# A minibinder for a Flavobacterium DUF4907 protein

The target is a DUF4907 domain-containing protein from Flavobacterium.

Target sequence: MFLFVSCNKAESFKVQSLKTNSGWGYTISKDDKIIIKQTVIPVISDNKSFKTEKEALSVGNLVLQKLKDDLSPTVTKKDLFLLAIKT

Starting binder: NNNFSEAISANYLQQYENLAKRGEDKAIHELASDYVKSPERDTKVATKLIGSALLGKRIELARELIEIFKIFRGLYLDEFEKELEELIKKRNQ

This is the structural model for those sequences.
């Protein structure tokens, strides 16, 4: 019955955007509990949020993919470049 | 499992390292508040954050972090609280 709404997926993980004072961040939830919250673009020297919701979700989805692949969920400069994140 | 919690902790430690380089104490406080709510929280992040704040003599931040991480009673919080009290005494001299 809930086949087309992301919050109704049968998966245990969910990536959501969130609005911050300076832009956008993301959360990752497992079983409706937030396990990661990222409000600042990782790796860069400034304490700034992502400029757009799309950028925040792109990085959040990458981090979730790393978790699912049993990889370290840290983000690199190469990751940001490949996702076209404006810093 | 332990690998999953360690991965989550590594993500938060990366966030901490970025903030600590710039002395962003308010953001470190918020990071700790977010981390303690995670079901994957463990003492590694708490120890790193409290110890770093004490080493840097960041009295207000250290007090706030100790309060946030009181849920980890096996973390030697008494030792951290003692160190904080000594820092406060020295500041007041």
């Amino acid at each position: 019955m809930f086949l087309f709404v992301s919050c109704n997926k049968a998966e245990s993980f969910k990536v959501q955007s969130l609005k911050t004072n300076s832009g956008w961040g993301y959360t990752i939830s497992k079983d409706d509990k937030i396990i990661i919250k990222q409000t600042v673009i990782p790796v860069i020297s400034d304490n700034k949020s992502f400029k757009t919701e799309k950028e925040a979700l792109s990085v959040g989805n990458l981090v979730l993919q790393k978790l699912k692949d049993d990889l370290s969920p840290t983000v690199t400069k190469k990751d940001l470049f490949l996702l076209a994140i404006k810093t | 499992n332990n690998n999953f919690s360690e991965a989550i902790s590594a993500n938060y430690l990366q966030q901490y390292e970025n903030l600590a380089k710039r002395g962003e104490d308010k953001a470190i406080h918020e990071l700790a508040s977010d981390y303690v709510k995670s079901p994957e929280r463990d003492t590694k992040v708490a120890t790193k954050l409290i110890g770093s704040a004490l080493l840097g003599k960041r009295i207000e931040l250290a007090r706030e972090l100790i309060e946030i991480f009181k849920i980890f009673r096996g973390l030697y919080l008494d030792e951290f609280e003692k160190e904080l009290e000594e820092l406060i005494k020295k500041r007041n001299q």

All structures and binding effects here are computed estimates that await confirmation by experiment.

## The helical face and its surroundings

Mutant 1 swaps A to E at position 10 in helix 1 of the starting binder, our initial incumbent. The alanine only grazes target T74. The model predicts impaired binding and finds no reliable placement for the mutant. A long, charged side chain may be a poor fit beside this target loop.

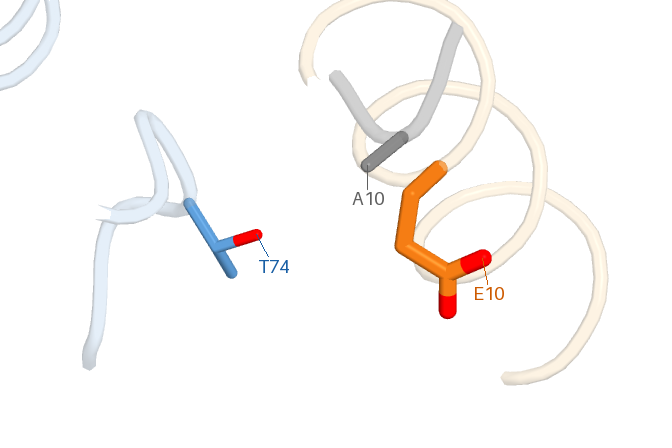
A to E at position 10 near target T74, with the old side chain in gray, the new one in orange and target residues in blue. Each close-up shows one of several predicted models, with close polar atoms joined by dashes; only those that persist from model to model count as bonds in the text.

Mutant 2 swaps D to E at position 34, in helix 2, where the aspartate rests against target K37 and forms a salt bridge with it. Per the model, this probably lowers affinity. The bound geometry is uncertain, but since glutamate keeps the charge and adds a methylene group, reach may matter here.

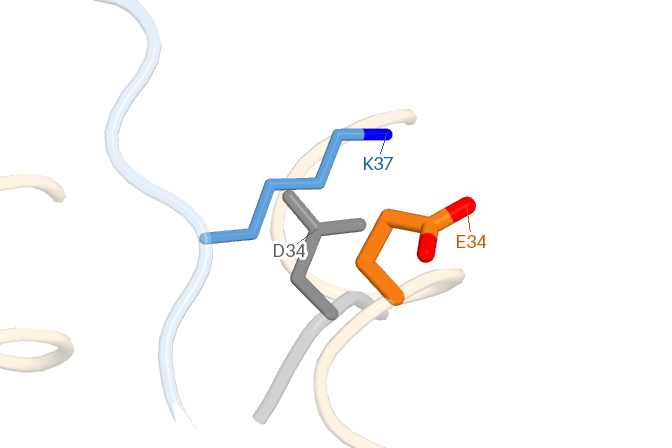
D to E at position 34, beside target K37.

Mutant 3 swaps A to I at position 7, where the helix 1 alanine lies against target P73. The swap is predicted to be detrimental to binding, and no dependable complex emerges. A branched side chain may need more room than the proline ring leaves.

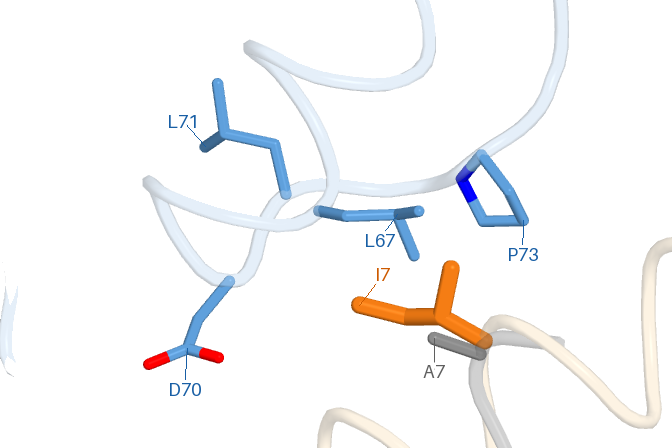
A to I at position 7, with target L67, D70, L71 and P73.

Mutant 4 swaps Q to R at position 15, in helix 1. The glutamine hydrogen bonds to the backbone of target K37 and to target Q38, which it also lies against. Predicted affinity weakens, and the arginine's contacts cannot be assigned. Plausibly, the longer, charged side chain cannot reproduce the amide's hydrogen bonding.

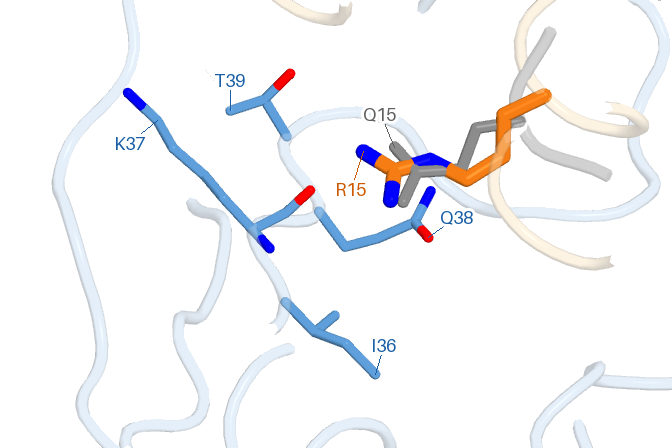
Q to R at position 15, overlaid on the incumbent's pose, with target I36, K37, Q38 and T39.

Mutant 5 swaps S to R at position 52, a helix 3 site with no consistent target contact. This is expected to lower affinity. The model cannot place the mutant with confidence, and the contacts offer no explanation.

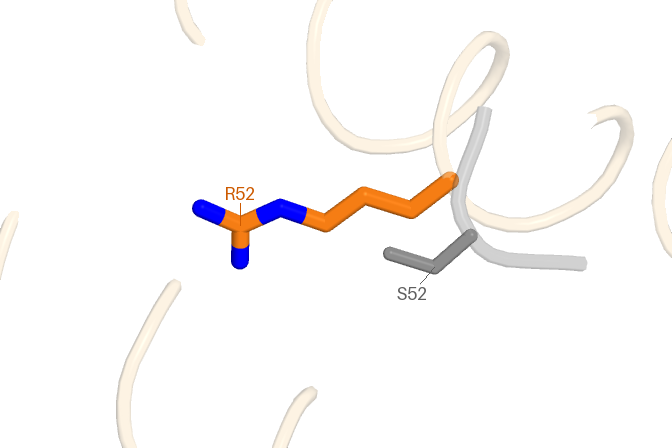
S to R at position 52, with no target residue near enough to draw.

Mutant 6 swaps A to W at position 7, again replacing the methyl group that meets target P73. The model reports impaired binding, with no trustworthy arrangement of the two chains. Isoleucine and tryptophan differ in shape but both outsize alanine, which suggests that space is limiting.

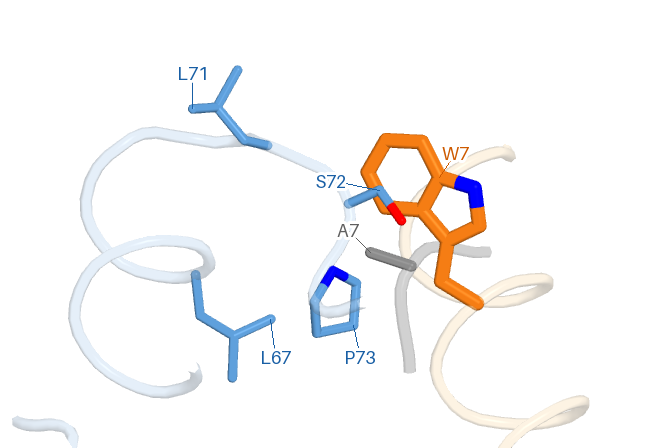
A to W at position 7, with target L67, L71, S72 and P73.

Mutant 7 swaps D to L at position 34, the salt bridge partner of target K37. According to the model, affinity probably falls, and the binding mode is unresolved. Leucine has roughly the shape of aspartate without its charge. Read alongside the glutamate result, this suggests that the site needs both a negative charge and a short reach.

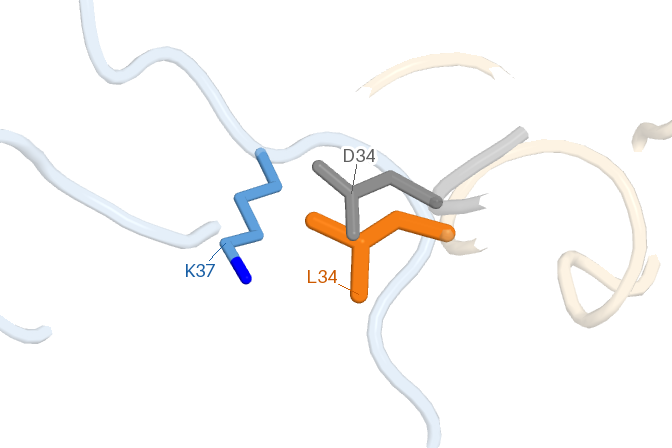
D to L at position 34, overlaid on the incumbent's pose beside target K37.

Mutant 8 combines Q to M at position 14 with S to M at position 38. Binder Q14, in helix 1, touches target T74 and hydrogen bonds to the backbone of V75. Binder S38, in a loop, touches target I35 and bonds to its backbone. The pair is predicted to be detrimental to binding and yields no reliable complex. Methionine is a poor substitute for either hydrogen bonding group, although neither swap can be blamed individually.

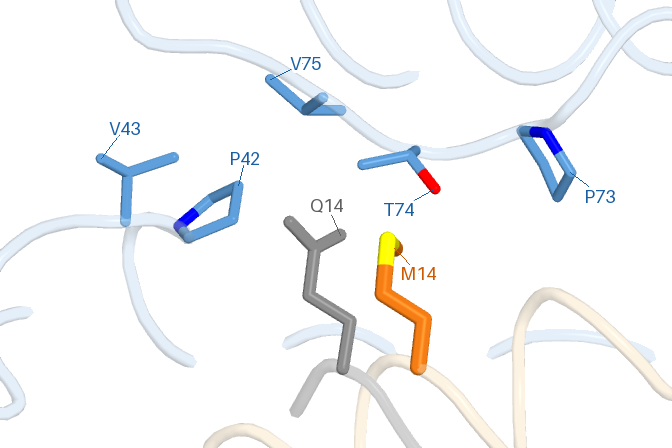
Q to M at position 14, with target P42, V43, P73, T74 and V75.

Mutant 9 swaps A to E at position 27, a helix 2 residue that makes no lasting contact with the target. Computed affinity weakens. The mutant's placement is uncertain, and no lost contact accounts for the result.

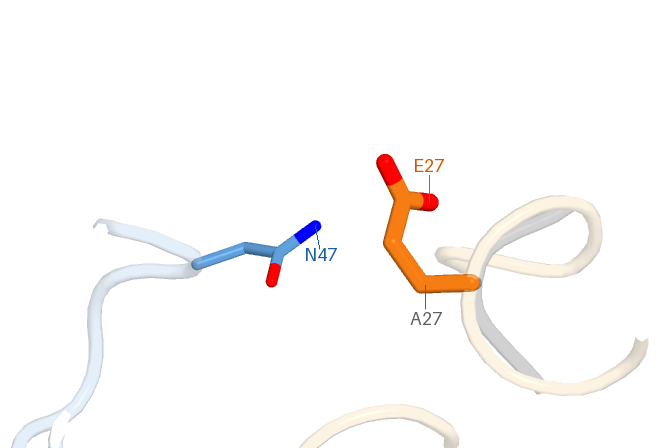
A to E at position 27, overlaid on the incumbent's pose near target N47.

## Along helix 1

Mutant 10 swaps R to Y at position 22. The arginine lies along target S45 and D46, hydrogen bonding to the backbone of the first and forming a salt bridge with the second. The swap is expected to lower affinity, and the model settles on no clear complex. Loss of the flexible, positive side chain is a reasonable explanation. However, swaps outside the interface also leave the complex uncertain, so the starting binder may simply be marginal, and each explanation so far is tentative. That binder is still the incumbent.

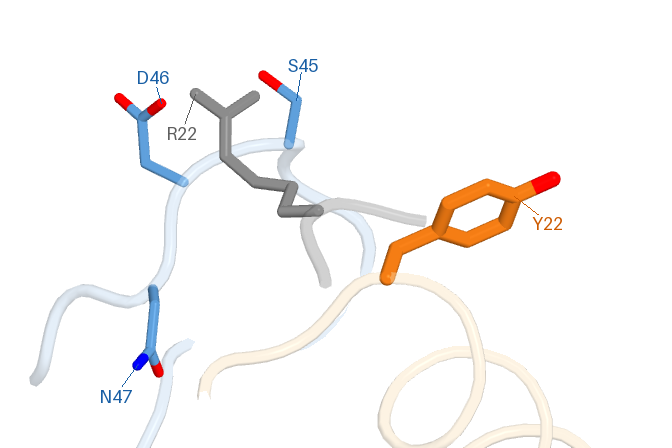
R to Y at position 22, overlaid on the incumbent's pose, with target S45, D46 and N47.

Mutant 11 swaps F to Y at position 4, where the ring sits among target F13, K30, I35 and L67. The model predicts improved binding, and this mutant becomes the incumbent. Tyrosine keeps the contacts with F13, K30 and L67, gives up I35, and touches and hydrogen bonds to target E11. Elsewhere, binder I8 loses contact with target L67, and binder Q15 loses its hydrogen bond to target Q38. The likely advantage is that the ring still covers a hydrophobic patch while the hydroxyl finds a partner at its polar edge.

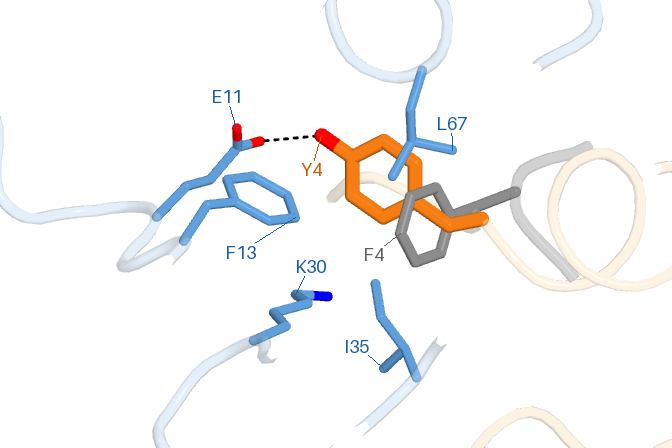
F to Y at position 4, with target E11, F13, K30, I35 and L67.

Mutant 12 swaps N to S at position 18, where the asparagine brushes target P42 and V43. Per the model, this probably boosts affinity by a large margin, so S18 joins Y4 in the incumbent. Serine only skims target V43 and I44, while binder R22 gains a contact with target N47. These small changes hardly explain so large an effect. Perhaps the shorter side chain lets the helix settle more comfortably against this target loop.

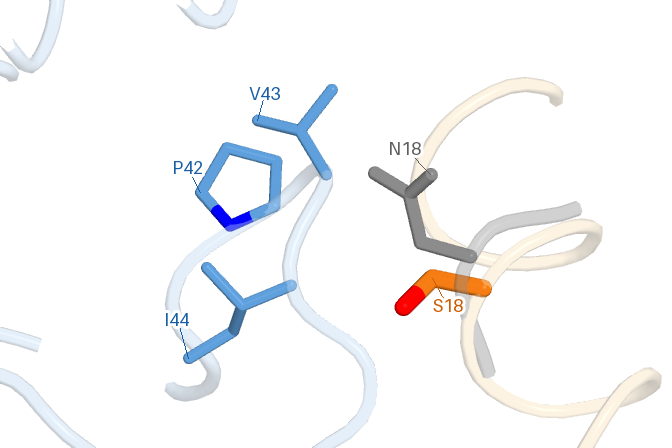
N to S at position 18, with target P42, V43 and I44.

Mutant 13 swaps A to E at position 10 in the new incumbent, where the alanine lightly touches target S72 and T74. Applied to this binder, the swap is predicted to be strongly detrimental, even though the glutamate hydrogen bonds to S72. The same swap has now lost in two backgrounds. Crowding a carboxylate or stripping away its water may cost more than the hydrogen bond repays.

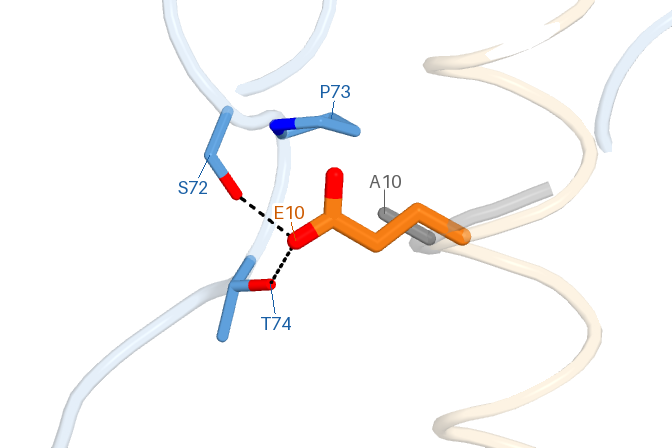
A to E at position 10, with target S72, P73 and T74.

Mutant 14 combines Y to F at position 4 with L to A at position 84. In this incumbent's model, binder Y4 contacts target F13, K30 and L67, while binder L84, in helix 5, has no regular target partner. Predicted affinity weakens sharply. Phenylalanine regains target I35, binder I8 regains target L67, and binder Y12 adds a hydrogen bond to the backbone of I35, but binder E40 loses its salt bridge to target K30. Mutant 11 suggests that the missing hydroxyl contributes. Shortening L84 could also loosen the binder's own fold, and the two effects cannot be separated here.

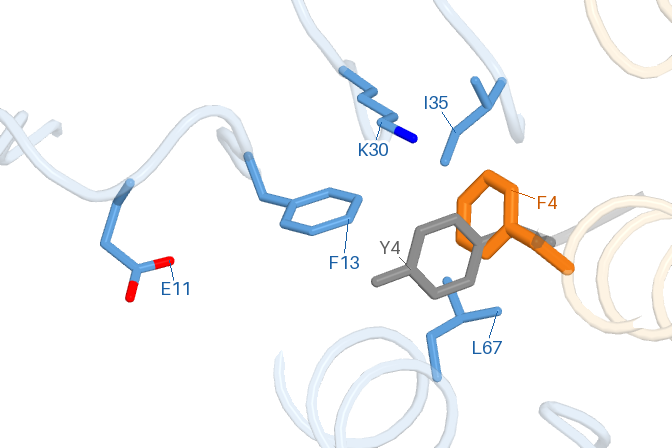
Y to F at position 4, with target E11, F13, K30, I35 and L67.

## The loops and the rim

Mutant 15 swaps E to N at position 40, the loop residue that pairs with target K30. This is expected to lower affinity greatly. The asparagine makes only glancing contact with target I35, and binder R22 loses its contact with target N47. A shorter, neutral side chain cannot keep the salt bridge, which is the likely cause.

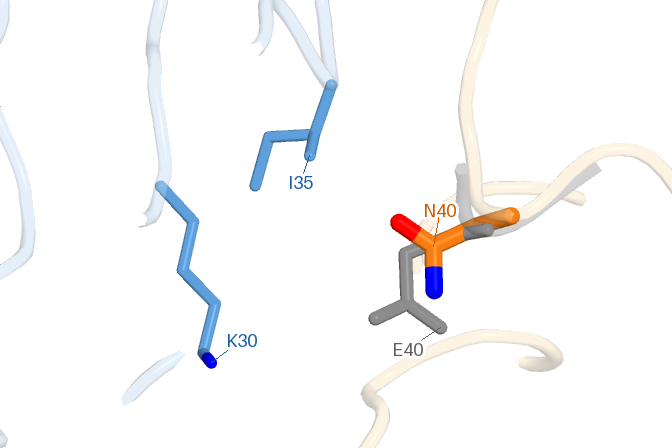
E to N at position 40, with target K30 and I35.

Mutant 16 swaps L to F at position 19, where the helix 1 leucine rests on target V40. The model predicts essentially unaltered binding, so the incumbent keeps its leucine. Phenylalanine retains V40 and reaches target N47, and binder Q15 recovers its hydrogen bond to target Q38. Either hydrophobic side chain seems adequate, and added contacts need not mean higher predicted affinity.

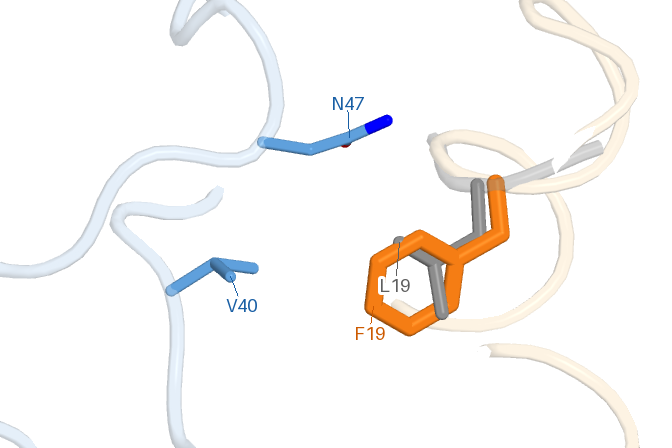
L to F at position 19, with target V40 and N47.

Mutant 17 combines I to M at position 8 with P to W at position 39. Binder I8, in helix 1, lies against target I35 and I36, and the loop proline meets target K33 and I35. By the model's estimate, the pair probably lowers affinity a great deal, and no credible complex remains. Both swaps alter the packing around I35, one adding flexibility and the other bulk. Either or both could be responsible.

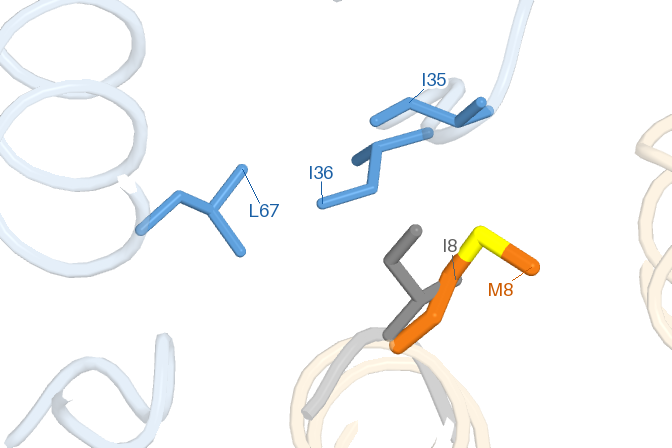
I to M at position 8, with target I35, I36 and L67.

Mutant 18 combines N to T at position 2 with H to L at position 29. Binder N2, in the N-terminal loop, grazes target E11 and K30, while binder H29, in helix 2, has no persistent target contact. The pair is expected to raise affinity, and both swaps enter the incumbent. The backbone of T2 hydrogen bonds to target E11, and binder E40 gains contact with target I35. Threonine may help position the end of the chain, or leucine may stabilize helix 2, but neither swap is tested alone.

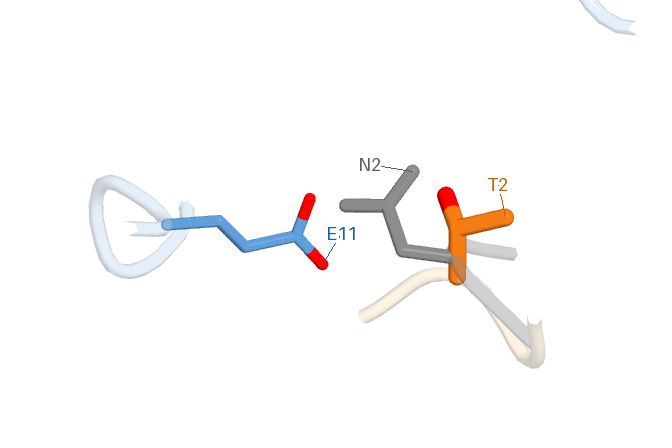
N to T at position 2, beside target E11.

## The whole interface

Mutant 18 is the best design overall, with predicted binding far better than that of the start. It carries N to T at position 2, F to Y at position 4, N to S at position 18 and H to L at position 29.

Final binder: NTNYSEAISANYLQQYESLAKRGEDKAILELASDYVKSPERDTKVATKLIGSALLGKRIELARELIEIFKIFRGLYLDEFEKELEELIKKRNQ

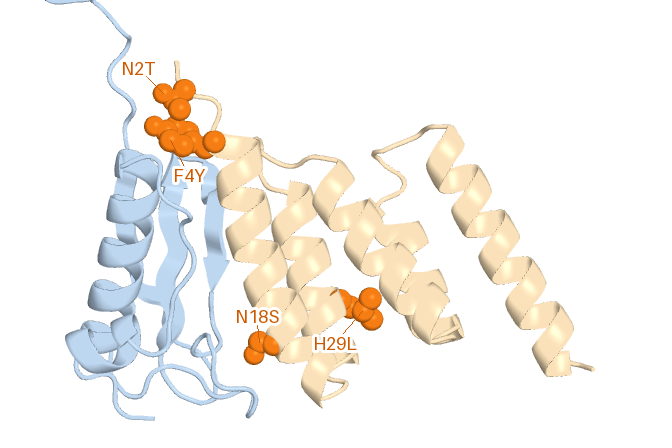
The final complex, with the target in pale blue, the binder in pale orange and side chains that differ from the start as orange spheres.

The predictions favor a binder whose first helix combines hydrophobic packing with hydrogen bonds to the target backbone. Binder Y4 covers target F13 and L67 while reaching E11, and binder I8 and P39 lie against target I35. Binder N11, Y12, Q14, Q15 and R22 supply the bonds to the backbone, at target P73, K37, V75, K37 and S45 respectively, although N11 and Y12 are never varied. Two target lysines appear to want acidic partners: a short aspartate at binder position 34 for K37, and a glutamate at position 40 for K30.

The predictions also favor small side chains at binder positions 7, 10 and 18, along with the pairing of T2 and L29, and they accept either leucine or phenylalanine at position 19. They argue against bulk at position 7, glutamate at 10, arginine at 15, tyrosine at 22, and removal of either acid that faces those lysines.